# Eighteen questions about a binder for the Clostridium botulinum reductase-activating protein

Look first at the surface the binder covers: a helix rich in lysine and histidine, beside a loop where two aromatic residues sit next to two acids. It belongs to the anaerobic ribonucleoside-triphosphate reductase-activating protein of Clostridium botulinum. The binder is a small protein that meets it mostly with β-strands.

No assay has been run: the structures and every effect on binding are a model's predictions.

Target sequence: MSKYMNIAYFDDANANGYSITIFLSGCSHKCEGCHNPSTWSSDNGKDFDNNIKNKIFNHLRKNIKHYDAIVFSGGDPLNEVNIKDVLNFSEMIKNEFKNIKIWIYTGYDLDYVKQNYNSILNYVDYIKCGTYNERLKTNNNIQYGIKLATSNQRIYKKGIDY

Starting design, our first baseline: VDVDDDYEVVIRLYRDGDRVVALLRLRSPDGRIIYVRAAKRIDNDSERFRAEQVRVREISDNRLRVFVLVFDDDGDPILVTRDVDLDDQ

Backbone model:
């Protein structure tokens, strides 16, 4: 069972337009300069269960004309403890909401995702790859309207990059 | 209450029948005072509400769209919206 630290409704910082942003717990990456190591433990947070999933769906249904995206972020959504729930929830979103884009922020490289988690790429419209690297900090890495913290990070788009 | 950086807001929330009502007094960056009444139908019997966020978007020269993210007693999110014509202020 995945756990989440927070749900940011009507978020304007993590996708193009407005999103529901899900900050999952659990991360196997070691990031230099990480300011929230509590997201590394898969035991932290609240259960990403049917109650919160239904709450998200109900809110999205009621407000669909104002929302553009669902975002998975936090620790690593593709961590072993999260991947099953992320895949299932992504499928549910795409089945019901044809115009909602799915964004994932992961520390894994795209090649690693293709090799180990290829099925998620059927649903994800934008995937940010690459870990935070303090030594590569920059203000100049802007992709798809999103400012990325370090120069090794890249956003890949479905239909162009995979 | 998280609000766009250059706006100030005073907000009152209450239940009116089957709706939550948000009354806002906005001060824009140029000092203009904007009064907004926005409402959203709700399915439950909550009587207490908390404003989390106010967003203001300019949709044309004299029209704003105001968004209020509200949480009810159960922690459920409610997005209340209103388009405001500045000529009517």
């Amino acid at each position: 069972m995945s756990k989440y630290m927070n749900i940011a409704y009507f978020d304007d910082a993590n996708a193009n337009g407005y999103s529901i942003t899900i900050f999952l717990s659990g991360c196997s990456h070691k990031c230099e300069g990480c300011h929230n190591p509590s997201t590394w433990s898969s035991d932290n947070g609240k259960d990403f269960d049917n109650n919160i999933k239904n709450k998200i769906f109900n809110h999205l249904r009621k407000n669909i004309k104002h929302y553009d995206a669902i975002v998975f972020s936090g620790g690593d959504p593709l961590n072993e403890v999260n991947i099953k729930d992320v895949l299932n929830f992504s499928e549910m979103i795409k089945n019901e909401f044809k115009n909602i884009k799915i964004w994932i922020y992961t520390g894994y490289d795209l090649d690693y995702v293709k090799q180990n988690y290829n099925s998620i790429l059927n649903y994800v419209d934008y995937i940010k790859c690459g870990t935070y690297n303090e030594r590569l900090k920059t203000n100049n890495n802007i992709q798809y309207g999103i400012k990325l913290a370090t120069s090794n990070q890249r956003i890949y788009k479905k239909g162009i990059d995979y | 209450v998280d609000v766009d950086d250059d706006y100030e807001v005073v907000i009152r929330l209450y239940r009116d029948g089957d709706r939550v009502v948000a009354l806002l007094r906005l001060r824009s960056p140029d000092g203009r005072i904007i009064y907004v009444r926005a409402a959203k139908r709700i399915d439950n019997d909550s009587e207490r509400f908390r404003a989390e966020q106010v967003r203001v978007r300019e949709i044309s020269d004299n029209r704003l769209r105001v968004f209020v993210l509200v949480f009810d007693d159960d922690g459920d999110p409610i997005l209340v919206t209103r388009d405001v014509d500045l000529d009517d202020q």

The target's helix offers K55, H59, K62, N63 and H66; its loop offers Y9, F10, D11 and D12, with Y18 nearby. Each variant is compared with the current baseline and replaces it only if predicted to bind better.

## 1. Position 40

Problem: Binder residue K40, on strand 3, hydrogen-bonds to the target's N63. Indicate whether K to A at position 40 raises, lowers, or preserves binding to the target.

Solution: Raises it, the model predicts, and A40 enters the baseline. Alanine makes no steady contact, so a hydrogen bond has gone. Perhaps losing a positive charge near the target's K62 more than compensates.

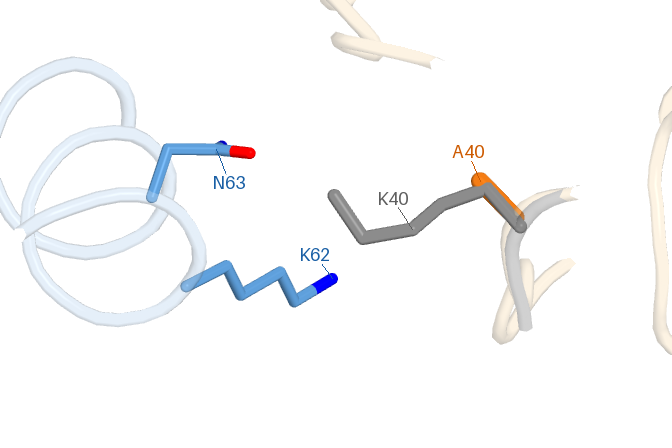
K to A at position 40: old side chain gray, new one orange, the target's K62 and N63 blue. The close-ups each come from a single predicted structure, whose polar contacts are dashed; the text follows the consensus of the predictions, so the two can differ.

## 2. Positions 51 and 53

Problem: On strand 4, A51 touches nothing on the target, while the side chain of Q53 hydrogen-bonds to the backbone of F10. Does A to V at position 51 with Q to K at position 53 help or hurt?

Solution: Hurts, by prediction; the baseline stays. V51 still touches nothing, and K53 reaches the backbone of both Y9 and F10. The contacts don't explain the loss.

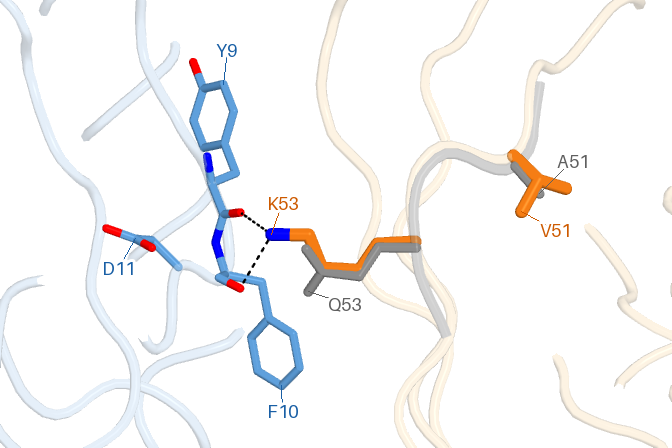
Q to K at position 53 and A to V at position 51, with the target's Y9, F10 and D11.

## 3. Position 4

Problem: D4 lies in a binder loop, without steady contact to the target. Can you tell me, please, whether binding to the target gets worse or better with the D to T variant at position 4?

Solution: Worse, most likely, so D4 stays. T4 makes no contact either, and Q53 even gains a hydrogen bond to the backbone of Y9. Nothing at the interface accounts for the result.

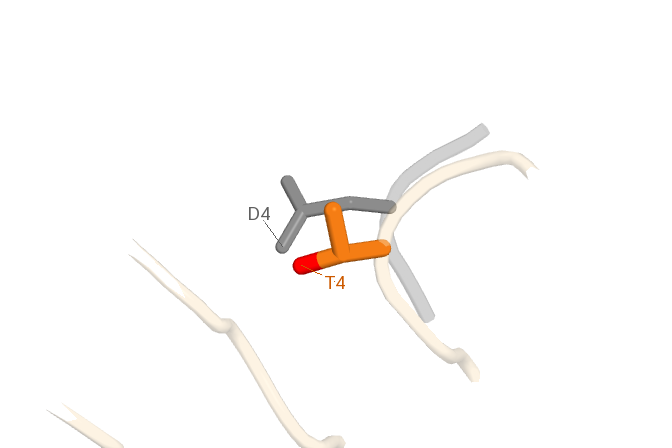
D to T at position 4, with no target residue close enough to be drawn.

## 4. Positions 71, 74, 78 and 79

Problem: F71 lies against the target's Y9, and L79 against F10, N63 and H66. D74 and I78 only graze K55 and H59. Do F to Y at position 71, D to E at 74, I to L at 78 and L to M at 79 make this binder a weaker binder of the target?

Solution: Yes, much weaker, the model expects; the baseline stands. The binder settles differently. Y71 now only brushes Y9, E74 touches nothing, L78 skims F10, and M79 meets F10, Y18 and H66. R55 and F67 lose packing against F10 and H66 respectively. Tyrosine's added polarity may suit this greasy contact poorly, but four mutations share the blame.

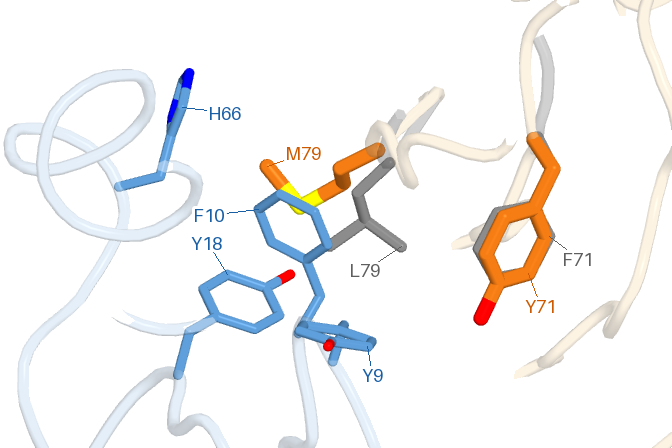
L to M at position 79 and F to Y at position 71, the old binder laid onto the new pose, with the target's Y9, F10, Y18 and H66.

## 5. Positions 53 and 57

Problem: Q53 still holds the backbone of F10, and R57, in a loop, lightly touches the target's Y18. What's the verdict on Q to K at position 53 with R to P at position 57?

Solution: Favourable: predicted binding improves, and both mutations join the baseline. K53 hydrogen-bonds to the backbone of Y9 and F10, while P57 touches Y18 as lightly as before. Lysine's positive charge may also suit a loop containing D11 and D12. The same lysine lost alongside V51, so its companions matter.

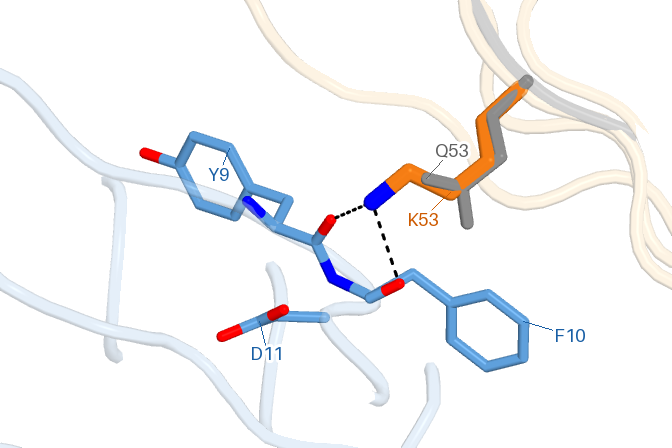
Q to K at position 53, with the target's Y9, F10 and D11.

## 6. Positions 53, 67, 77 and 78

Problem: K53 holds the loop's backbone; F67, on strand 5, packs against F10 and H66. P77, on strand 6, packs against Y9, K55 and H59, and its backbone hydrogen-bonds to H59. I78 grazes H59. Indicate whether K to E at position 53, F to Y at 67, P to R at 77 and I to L at 78 raise, lower, or preserve binding to the target.

Solution: They lower it greatly, by prediction, and are dropped. The model finds no reliable placement, so no new contacts can be read. Two changes risk repulsion: E53 near the target's acids, and R77 near K55.

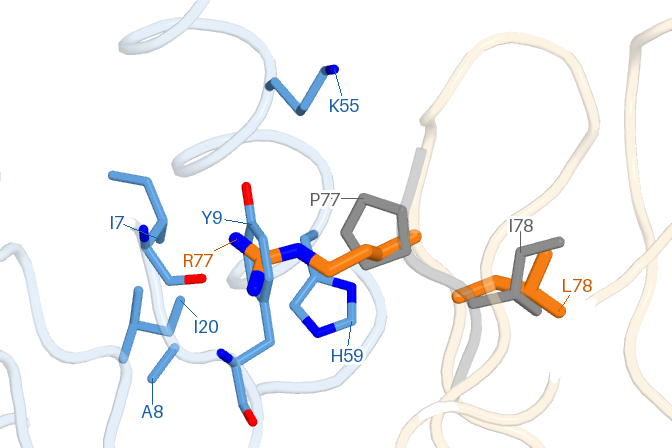
P to R at position 77 and I to L at position 78, the variant laid onto the earlier design's pose, with the target's Y9, K55 and H59 among the residues drawn.

## 7. Positions 67 and 69

Problem: F67 covers F10 and H66, and its strand neighbour L69 packs against Y9. Does F to M at position 67 with L to M at position 69 help or hurt?

Solution: Hurts badly, the model predicts; the baseline is unchanged. Yet contacts multiply: M67 meets F10, Y18 and H66, and M69 meets Y9, F10 and H59. K53 does lose its bond to the backbone of Y9. Losing an aromatic ring beside F10 and H66 may cost more than the extra contacts return.

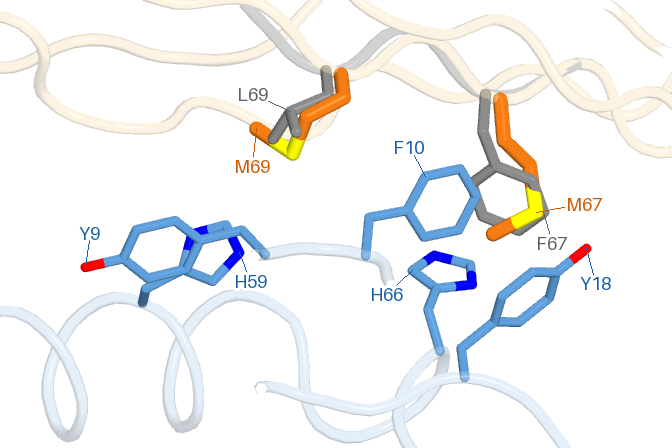
F to M at position 67 and L to M at position 69, with the target's Y9, F10, Y18, H59 and H66.

## 8. Positions 67, 69, 76 and 79

Problem: F67, L69 and L79 form the binder's greasy face, and D76 makes a salt bridge with the target's K55. Can you tell me, please, whether binding to the target gets worse or better with F to Y at position 67, L to Y at 69, D to V at 76 and L to I at 79?

Solution: Worse, most likely, and by a wide margin; none is kept. No dependable pose emerges. Valine cannot pair with K55's charge, which may contribute, but the four effects cannot be separated.

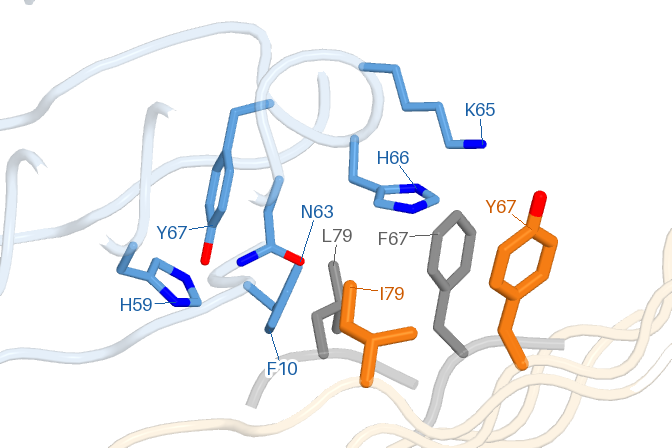
L to I at position 79 and F to Y at position 67, with the target's F10, H59, N63 and H66 among the residues drawn.

## 9. Positions 53 and 67

Problem: K53 hydrogen-bonds to the backbone of Y9 and F10; F67 packs against F10 and H66. Do K to P at position 53 and F to L at position 67 make this binder a weaker binder of the target?

Solution: Yes, far weaker by prediction, and the baseline holds. Again the model cannot place the binder with confidence. Proline's side chain cannot form the hydrogen bonds lysine made, a likely part of the loss.

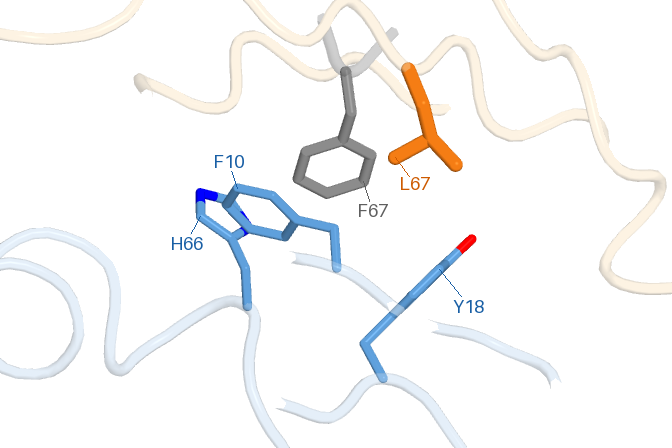
F to L at position 67, with the target's F10, Y18 and H66.

## 10. Positions 23, 33, 75 and 81

Problem: L23 and I33 touch nothing on the target; G75 and T81, on strand 6, graze K55 and H66. What's the verdict on L to D at position 23, I to R at 33, G to D at 75 and T to V at 81?

Solution: Favourable: binding is predicted to improve, and all four enter the baseline. V81 now packs against H66, D75 still grazes K55, and D74's backbone gains a hydrogen bond to K55. Positions 23 and 33 remain without contact. Valine's greasier side chain may help at H66, though no single mutation can claim the gain.

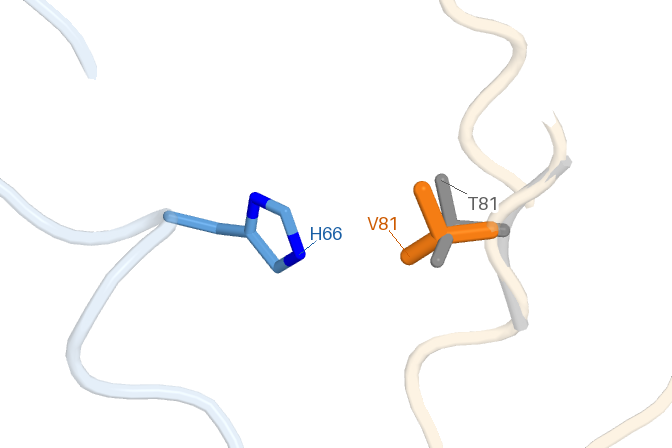
T to V at position 81, with the target's H66.

## 11. Positions 53 and 81

Problem: K53 holds the loop's backbone, and V81 packs against H66. Indicate whether K to L at position 53 with V to S at position 81 raises, lowers, or preserves binding to the target.

Solution: Lowers it, the model predicts, so both revert. L53 merely skims Y9 and F10, S81 only grazes H66, and R55 loses packing against D12. Leucine cannot replace lysine's hydrogen bonds, a plausible cause.

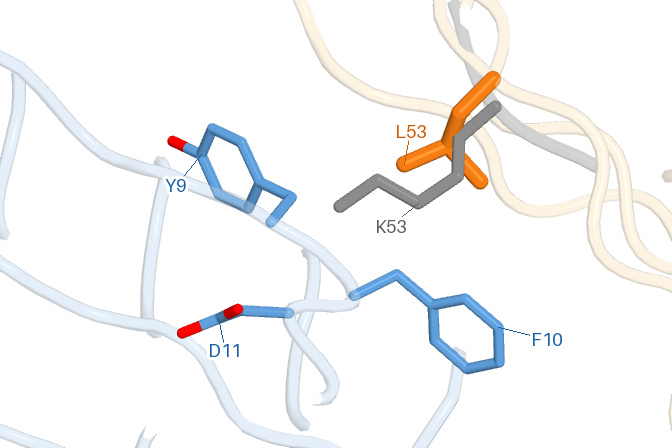
K to L at position 53, with the target's Y9, F10 and D11.

## 12. Positions 75 and 77

Problem: D75 grazes K55. P77 packs against Y9, K55 and H59, with its backbone bonded to H59. Does D to Q at position 75 with P to T at position 77 help or hurt?

Solution: Hurts, severely by prediction; the baseline remains. Q75 touches nothing, and T77 keeps only H59, without the backbone bond. Threonine is more polar than proline, which may weaken packing against Y9.

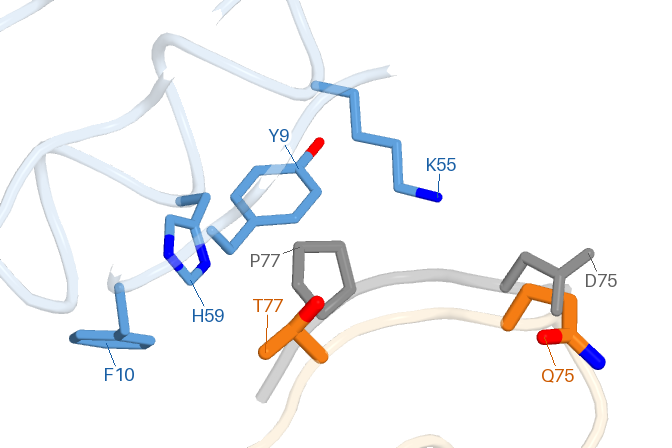
P to T at position 77 and D to Q at position 75, with the target's Y9, F10, K55 and H59.

## 13. Positions 69 and 76

Problem: L69 packs against Y9, and D76 pairs with K55. Can you tell me, please, whether binding to the target gets worse or better with L to M at position 69 and D to Y at position 76?

Solution: Most likely neither, and the baseline is kept. M69 reaches Y9, F10 and H59, while Y76 packs against K55 without the salt bridge. Added packing may offset the lost charge pair.

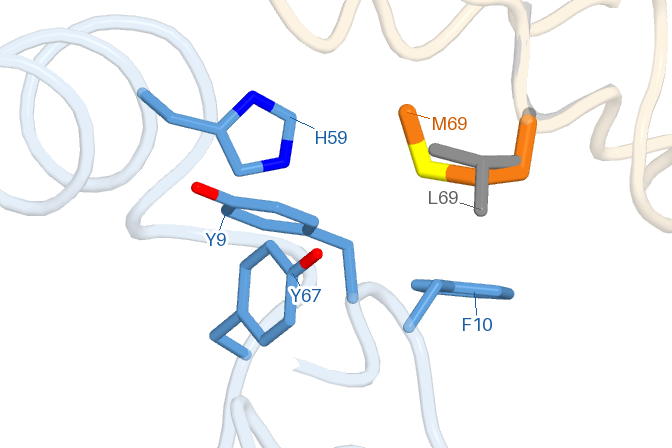
L to M at position 69, with the target's Y9, F10, H59 and Y67.

## 14. Position 65

Problem: R65, on strand 5, lightly touches the target's H66. Does R to Q at position 65 make this binder a weaker binder of the target?

Solution: No, predicted binding is about unchanged, and R65 stays. Q65 touches H66 just as lightly, so the arginine's charge probably matters little here.

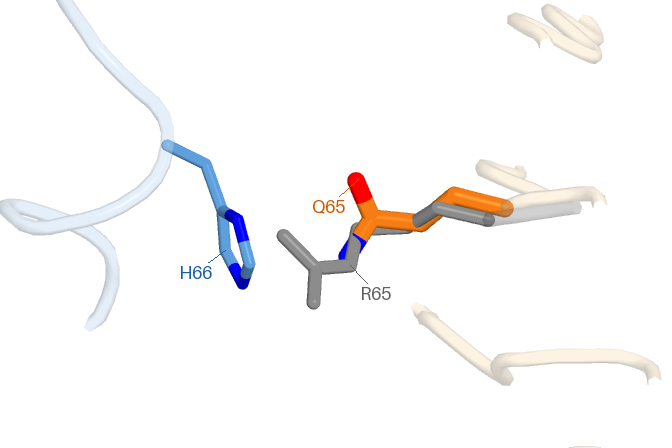
R to Q at position 65, with the target's H66.

## 15. Positions 4, 39, 69 and 78

Problem: D4 now sits near the target's D12, like charge beside like. A39 touches nothing, L69 packs against Y9, and I78 grazes H59. What's the verdict on D to T at position 4, A to R at 39, L to M at 69 and I to V at 78?

Solution: Neutral. Binding is predicted to stay about the same, and the baseline does too. T4 and R39 make no contact, M69 again spans Y9, F10 and H59, and V78 still grazes H59. P77 stops packing against K55. The greasy swaps at 69 and 78 are mild, which fits a small net effect.

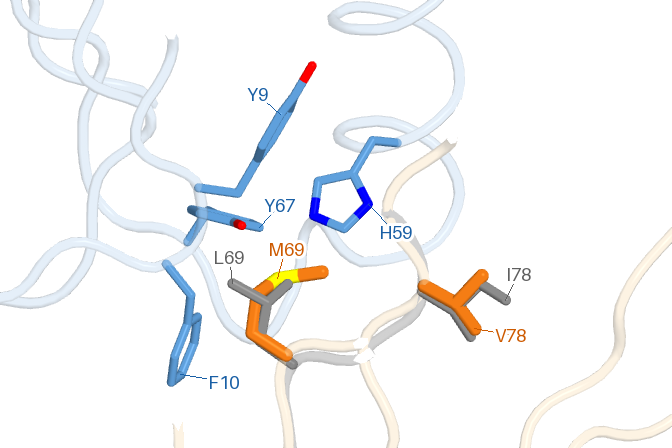
L to M at position 69 and I to V at position 78, with the target's Y9, F10, H59 and Y67.

## 16. Position 67

Problem: F67 packs against F10 and H66, and this time it changes alone. Indicate whether F to L at position 67 raises, lowers, or preserves binding to the target.

Solution: Lowers it, by prediction, so F67 stays. L67 still meets F10 and H66, and K53 and L69 gain packing against F10. But K53 loses its bond to Y9's backbone, and R55 its packing against D12. Leucine is greasy but not aromatic, so the ring itself seems to matter.

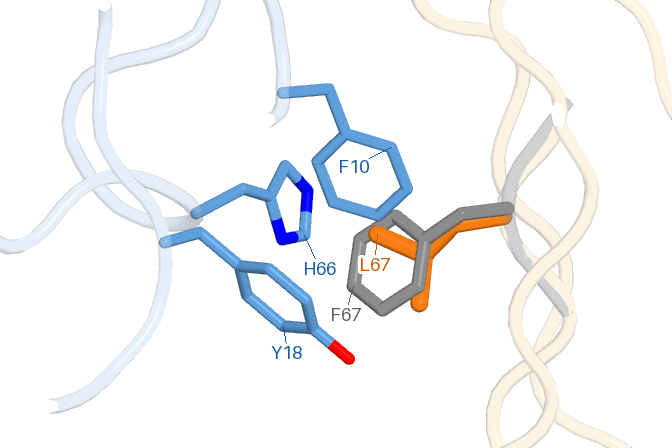
F to L at position 67, with the target's F10, Y18 and H66.

## 17. Positions 55, 75, 76 and 77

Problem: R55, on strand 4, packs against F10 and makes a salt bridge with D12. D75 grazes K55, D76 pairs with it, and P77 packs against Y9, K55 and H59. Do R to D at position 55, D to S at 75, D to N at 76 and P to A at 77 help or hurt?

Solution: They hurt, and greatly, in the model's estimate; the baseline survives. No trustworthy pose results. An aspartate at 55 would face D12 with like charge, a probable contributor.

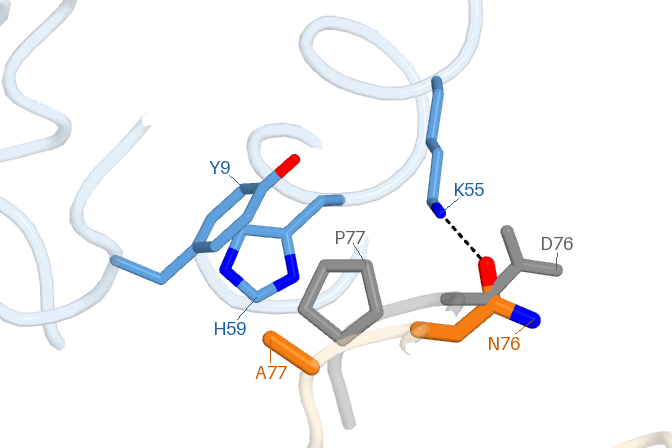
P to A at position 77 and D to N at position 76, with the target's Y9, K55 and H59.

## 18. Positions 55 and 77

Problem: R55 and P77 keep the contacts just described. Can you tell me, please, whether binding to the target gets worse or better with the R to N at position 55, P to N at position 77 variant?

Solution: Worse, most likely, and by far; neither is kept. The model again offers no firm pose. Asparagine carries no charge to pair with D12, which may explain part of the loss.

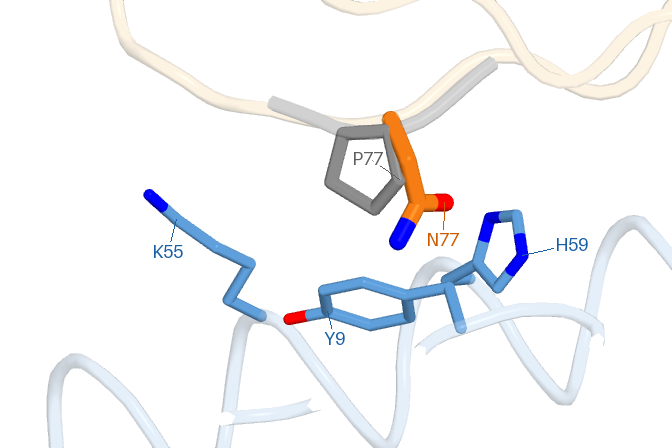
P to N at position 77, the variant laid onto the earlier design's pose, with the target's Y9, K55 and H59.

## The design that remains

The best design is the baseline set at question 10, carrying A40, K53, P57, D23, R33, D75 and V81. It is predicted to bind far better than the starting design.

Final design: VDVDDDYEVVIRLYRDGDRVVADLRLRSPDGRRIYVRAAARIDNDSERFRAEKVRVPEISDNRLRVFVLVFDDDDDPILVVRDVDLDDQ

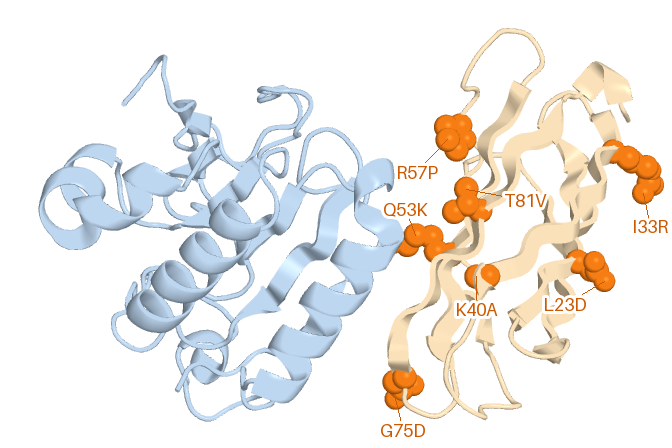
The whole final complex, target pale blue and binder pale orange, with side chains that differ from the start as orange spheres.

## What this target wants from a binder

Around F10 and H66, the predictions favor an aromatic side chain at position 67. Leucine alone weakens predicted binding, and methionine and tyrosine fail in company. Greasy residues suit positions 69, 71 and 79, which cover Y9, F10 and H66. Methionine at 69 looks tolerable; the evidence at 71 and 79 comes only from groups.

Against the acidic loop, the predictions favor positive charge: arginine at 55, facing D12, and lysine at 53, holding the backbone of Y9 and F10. Replacing that lysine with glutamate, proline or leucine accompanies a loss each time, always with other mutations.

Beside the helix, proline at 77 looks valuable: arginine, threonine, alanine and asparagine all appear in variants that fare far worse, though never alone. Acids at 75 and 76 suit K55, but the salt bridge from 76 may be replaceable, since tyrosine there, paired with M69, costs nothing overall. Valine at 81 seems to suit H66.

Avoid acids facing D11 and D12, positive charge crowding K55 and K62, and polar replacements on the greasy face. And keep some humility: position 4 shows that a mutation can lower predicted binding without any contact to explain it.